# Fitting a nanobody to a patch of prolines and charges

How does a binder grip a surface that offers little to bury? At this site on bacterial N-(5'-phosphoribosyl)anthranilate isomerase, small nonpolar patches lay among lysines, carboxylates and loop backbone, so any partner had to compete with water.

The target sequence: MTKVKICGLRTLEDVAAANVCLPDYIGFVFAEKSKRKIDRATAAQLKGKLSEEIQAVGVFVNQSIQDIVDLCNQNVIDVIQLHGEEDERFIQQLKERLPNPIIKAIPVGKTIFKQSEKADFLLFDTATVERGGSGKTFDWKLLSNEQEKPYFLAGGLTTENVTQAVSTLHPYCVDVSSGVETAGKKDQEKMKRFVKLVQEATK

The starting nanobody: QVQLQESGGGLVQPGGSLRLSCAASGDISRLNVMGWYRQSPGKQRELVATILDTGLTRHVYSVKGRFTISRENAKNAWYLQMNSLKPEDTGVYYCHAKKFGSGQSWGQGTQVTVSS

In silico complex, binder last:
Amino acid sequence: MTKVKICGLRTLEDVAAANVCLPDYIGFVFAEKSKRKIDRATAAQLKGKLSEEIQAVGVFVNQSIQDIVDLCNQNVIDVIQLHGEEDERFIQQLKERLPNPIIKAIPVGKTIFKQSEKADFLLFDTATVERGGSGKTFDWKLLSNEQEKPYFLAGGLTTENVTQAVSTLHPYCVDVSSGVETAGKKDQEKMKRFVKLVQEATK
Amino acid sequence: QVQLQESGGGLVQPGGSLRLSCAASGDISRLNVMGWYRQSPGKQRELVATILDTGLTRHVYSVKGRFTISRENAKNAWYLQMNSLKPEDTGVYYCHAKKFGSGQSWGQGTQVTVSS
Repeated sequence: MTKVKICGLRTLEDVAAANVCLPDYIGFVFAEKSKRKIDRATAAQLKGKLSEEIQAVGVFVNQSIQDIVDLCNQNVIDVIQLHGEEDERFIQQLKERLPNPIIKAIPVGKTIFKQSEKADFLLFDTATVERGGSGKTFDWKLLSNEQEKPYFLAGGLTTENVTQAVSTLHPYCVDVSSGVETAGKKDQEKMKRFVKLVQEATK
Repeated sequence: QVQLQESGGGLVQPGGSLRLSCAASGDISRLNVMGWYRQSPGKQRELVATILDTGLTRHVYSVKGRFTISRENAKNAWYLQMNSLKPEDTGVYYCHAKKFGSGQSWGQGTQVTVSS
């Protein structure tokens, strides 16, 4: 059964909406240049209000290992997502210190170049896409059914295309951010519909 | 929260083997992380091995190739097979479990002593 991640939660209202629709994961973004960045104190407050059925993913771009370790040890996040240029040595250093699962983002353009051997999960994302609506995805044919490592499918997902993505690729998880927003804010009705569509597409 | 109890520790000569067991009071199929930590005298508790709910296993470099983590969902237990033991493996070994989104559980610890 394909899981759901909703990324970029920033407010108590976002958490309340997540608690209603119960995705498997939510994302807290710590990357400095993100529109959806939150700080550690805010993430901790939000984590305290999050349903225990939902796992918190910390999204990082080239963050120090110590900062990631601190967030995990303080139970602010449950899962680590590395969305920068983190290499296999960086991942191994985290694994020596933490039991938390590690997702490595892999940008997808015309091809998929190097993947991670040491990450527990991969996340395939459109390499350089500014989102302006539905249908801006990478070519899903680049992901064969022979993908051995479980992966998160990201990049361009909306309620209009997620059923096809799940039916075609059978990913471990689908990851959505702007596709469930209205005017830059998480939209509870879109979140509910997205989660329901994924559940229905799975069986 | 699940309750955890270690067993299988003891005294062994260098090069010997031990098998640690962690018995859980509840259904381990609901846990996201199961693992083993150890604490050497005067040092902080450190990670040794992890098994994820997906079945993926991870071992720290100092034990890779010598230790193997495994689980048995039907018995609500997981194990650490420790081979080619060295004096630096001496310490108290703790089993650990976590369900993401909630708390974590620790066992009380079992002593492993590797000495000639």

Residues are numbered sequentially along each chain, without an antibody numbering scheme. All structures and binding effects here were computed rather than measured. Each trial edited the nanobody that was best so far, the incumbent, and was compared with it.

## CDR2 and the CDR3 rim

In trial 1, L52→I with R58→G was predicted to be very unfavorable for binding. The binder's L52 had rested against target P101 and D120. Its R58 had formed a salt bridge with D120 and hydrogen bonds to the target backbone at L98, P99 and N100. Glycine could supply neither, but the variant had no reliable placement, and the two edits could not be separated.

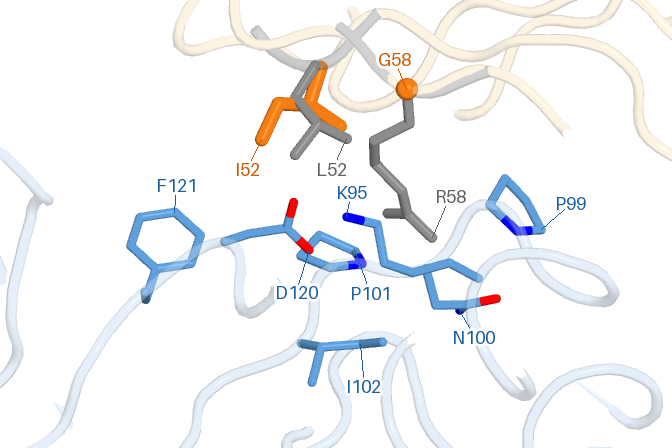
R58→G and L52→I, overlaid on the earlier pose near K95, P101 and D120, with old side chains gray, new ones orange and target residues blue. The close-ups each come from a single predicted structure, whose polar contacts are dashed; the discussion ignores those that don't recur across predictions.

Upon R58→I alone, in trial 2, the modelled complex formed far less readily. Isoleucine's side chain cannot donate hydrogen bonds, so it probably left the target's backbone carbonyls without a partner.

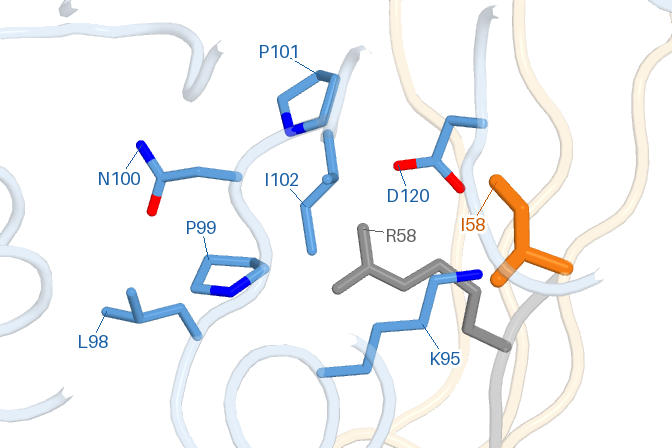
R58→I beside target K95, L98, P99, N100 and D120.

As a result of G101→Y, in trial 3, predicted affinity fell sharply. The glycine had only grazed target K47, E52 and D78. No convincing complex emerged, perhaps because an aromatic ring was too bulky for this turn.

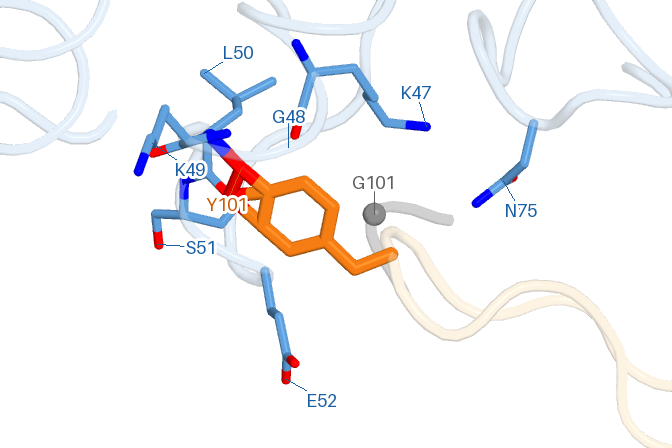
G101→Y near target K47, S51, E52 and N75.

Trial 4 combined R58→Y with S102→R, and its computed binding was judged much worse. Tyrosine offered one hydroxyl on a rigid ring in place of arginine's several donors, while the serine had scarcely reached target E52. Either edit could have been responsible.

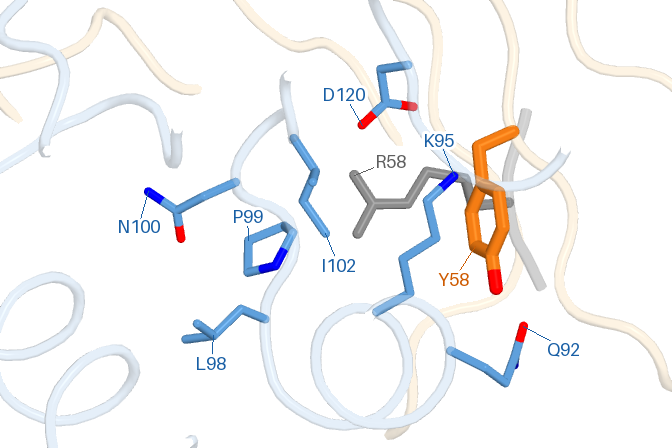
R58→Y near target K95, L98, N100 and D120.

## CDR1, CDR3 and the target's proline loop

In trial 5, N32→Q with F100→H was strongly unfavorable for predicted binding. The binder's N32 had brushed target Q55, and its F100 had lain against Q55, D78 and P101. Without a dependable structure, the contacts could not explain the loss.

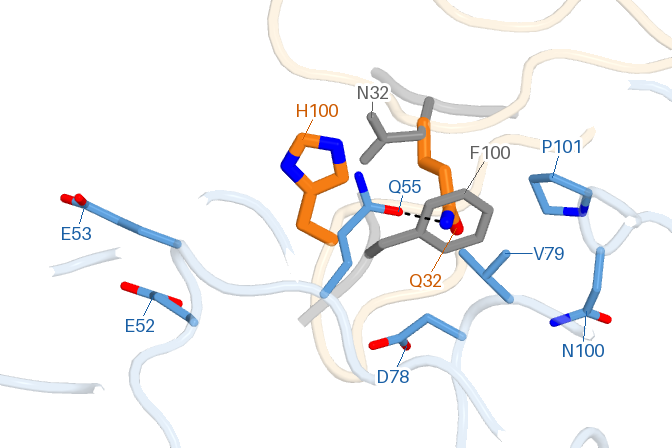
F100→H and N32→Q near target Q55, D78 and P101.

Upon L31→I and K98→L, in trial 6, the complex was expected to form much less readily. The binder's L31 had made no lasting contact, whereas its K98 had hydrogen-bonded to target N75. Leucine could not keep that bond, a plausible but unproven cause.

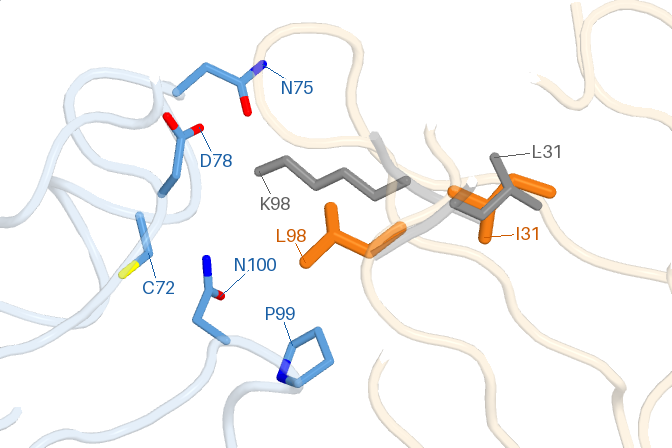
K98→L and L31→I near target N75 and D78.

With T50→K and K98→G, in trial 7, computed affinity dropped steeply. The small threonine had sat against target P99. Lysine may have crowded that proline, but glycine also removed the donor to target N75.

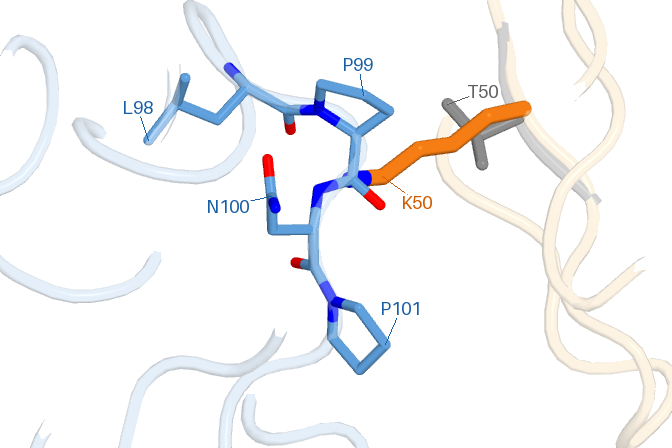
T50→K, overlaid on the earlier pose beside target L98, P99 and N100.

Trial 8 paired L52→R with F100→W, and modelled binding was judged far worse. Both original side chains had touched target P101, and both replacements were larger, so crowding was possible. The starting design remained the incumbent.

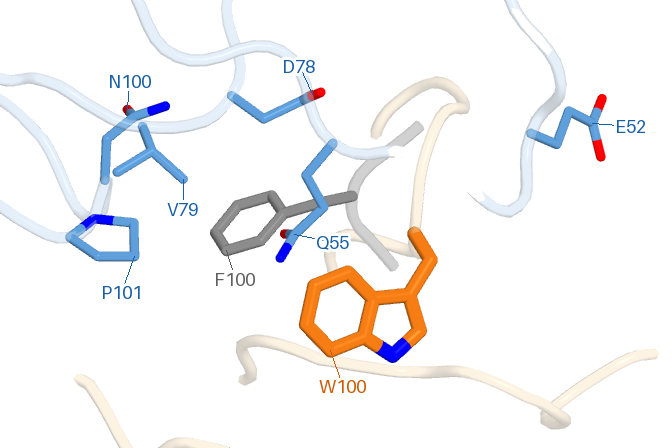
F100→W near target Q55, D78 and P101.

## Around target K95, F121 and Q55

In trial 9, R58→N was predicted to be favorable for binding. Asparagine gave up the salt bridge and arginine's backbone bonds, but hydrogen-bonded to the backbone of target K95 while still resting against that residue. It also removed a positive charge from beside that lysine. I infer that this position suited a polar donor of the right shape and did not need a charge. The variant became the incumbent, although binder V33 lost touch with target P99 and binder K64 approached the like-charged target K118.

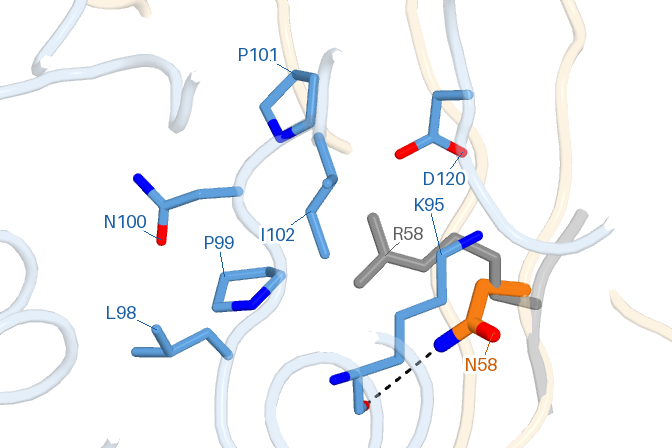
R58→N beside target K95, L98, N100 and D120.

Upon T54→V and F100→K, in trial 10, the modelled complex formed more readily. Valine replaced threonine's hydroxyl with a methyl, kept target F121 and added Y172, a sensible match for two aromatic rings. Lysine kept only Q55 of phenylalanine's partners and sat near the positive target K3. Elsewhere, binder N32 gained a hydrogen bond to Q55, and V33 regained P99. Both edits were carried forward, their separate contributions unknown.

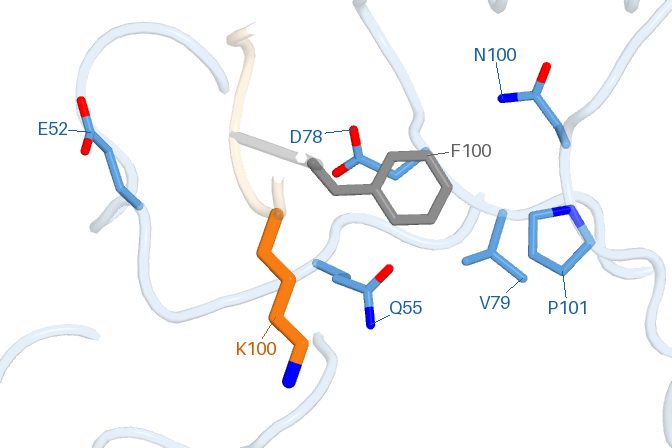
F100→K near target Q55, D78 and P101.

As a result of V54→I and K98→Y, in trial 11, predicted affinity decreased greatly. Isoleucine may have overfilled the space against target F121 and Y172. The lysine had by then only a faint contact with target N75, so a lost hydrogen bond was a poor explanation.

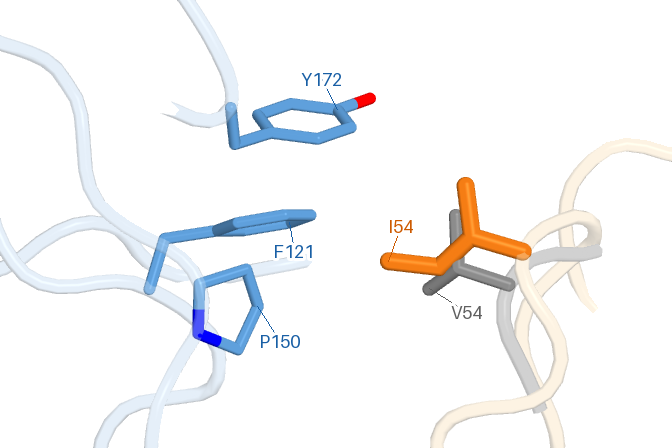
V54→I beside target F121, P150 and Y172.

## The two flanks, at target K47 and D120

In trial 12, the G101→T variant's computed binding was judged worse. Threonine pressed against target K47, Q55 and D78, where glycine had made only glancing contacts. Added contact was not enough, and perhaps a side chain branched so near the backbone strained the turn.

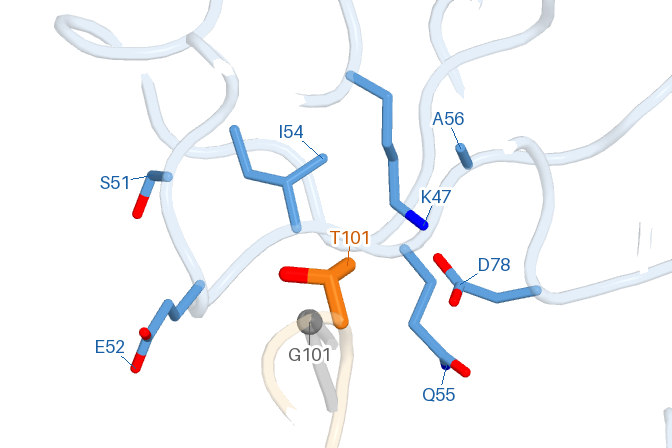
G101→T among target K47, E52, Q55 and D78.

In trial 13, L56→I was favorable for predicted binding and gave the new incumbent. Isoleucine touched target D120 and P150, just as leucine had. The difference appeared at binder N58, which exchanged its backbone bond for hydrogen bonds to the side chains of target K95 and D120. The branching may have helped by repositioning CDR2.

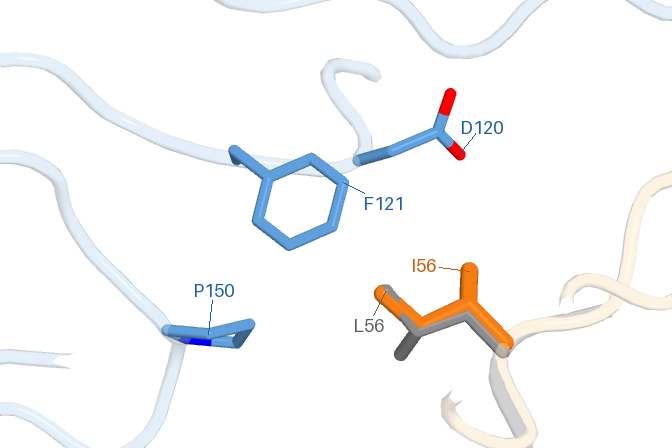
L56→I beside target D120, F121 and P150.

Upon L52→R alone, in trial 14, the complex was predicted to form far less readily. Although target D120 offered a nearby negative charge, no credible arrangement appeared. Leucine's snug nonpolar fit against target P101 probably mattered more, and this edit could by itself have explained trial 8.

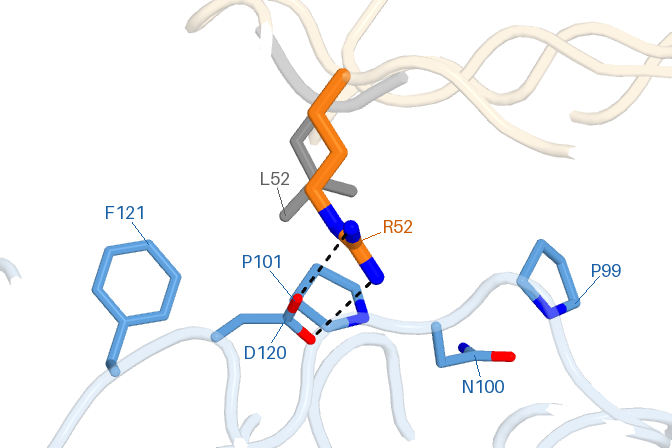
L52→R near target P99, P101 and D120.

With I56→R and G101→N, in trial 15, predicted affinity increased. Arginine lost target P150 but formed a salt bridge with D120 and hydrogen bonds to the backbone of E117, K118 and A119. These apparently offset its closeness to target K95 and K149.

On the other flank, glycine had just skimmed target E52. Asparagine nestled against E52 and I54, bonded to the backbone of S51 and I54, and used its own backbone to bond to K47. Binder N58 returned to the backbone of target K95, and binder H96 met target P99. Both edits were kept, and neither could claim the gain alone.

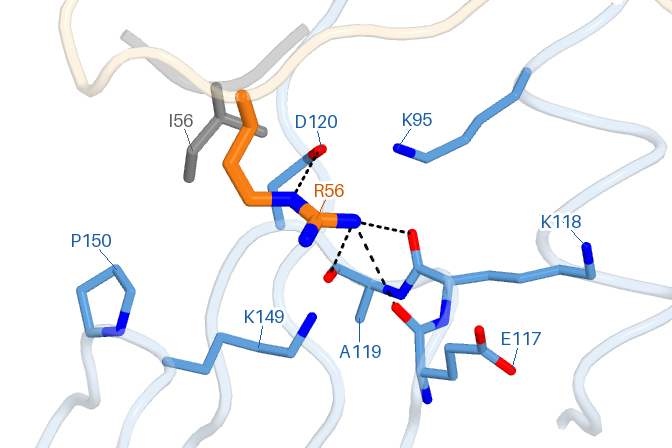
I56→R among target E117, K118, A119, D120 and K149.

In trial 16, the T50→M variant's modelled binding was judged much worse. Threonine had fitted against target P99, and its replacement left the binder without a trustworthy position. Methionine is uncharged, so excess length is a simple inference covering both it and the earlier lysine.

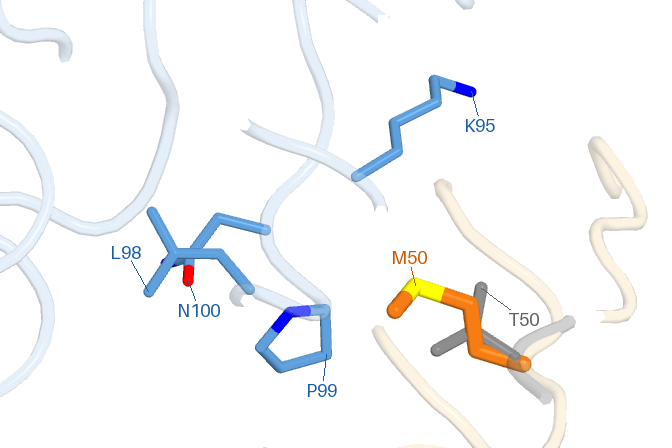
T50→M, overlaid on the earlier pose near target K95, L98 and P99.

## What this target wants

The best design came from trial 15. It carried T54→V, L56→R, R58→N, F100→K and G101→N, had a confidently modelled interface, and was predicted to bind far better than the start.

Its sequence: QVQLQESGGGLVQPGGSLRLSCAASGDISRLNVMGWYRQSPGKQRELVATILDVGRTNHVYSVKGRFTISRENAKNAWYLQMNSLKPEDTGVYYCHAKKKNSGQSWGQGTQVTVSS

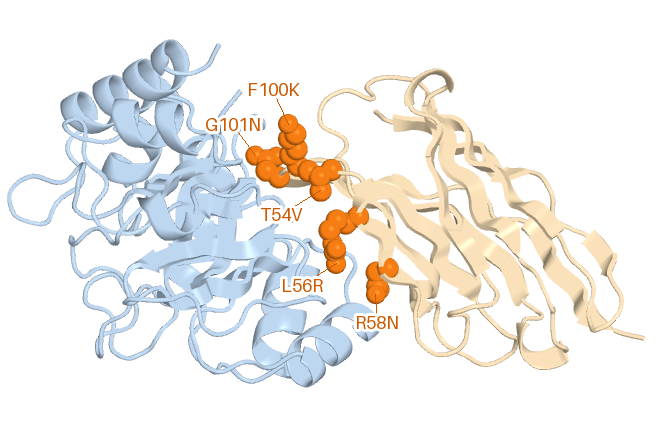
The whole final complex, with the target pale blue, the binder pale orange and side chains that differ from the start as orange spheres.

The predictions favor a closely fitted center, with binder V33, T50 and L52 against target P99 and P101, L47 against L98, and V54 against F121 and Y172. Small to medium, uncharged side chains suited these positions.

Around that center, they favor hydrogen-bond donors that reach the target's backbone: asparagine at binder position 58 and, tested together, arginine at 56 and asparagine at 101. In the final model, binder R30 also paired with target E52 and E53, and binder K98 with target D78. Every replacement of K98 fared badly, though always alongside another edit.

They argue against long side chains at binder position 50, arginine at 52, isoleucine at 58, and tyrosine or threonine at 101. Placement seemed to count for more than charge alone: of two arginines introduced near target D120, only the one at position 56 belonged to a design predicted to bind better.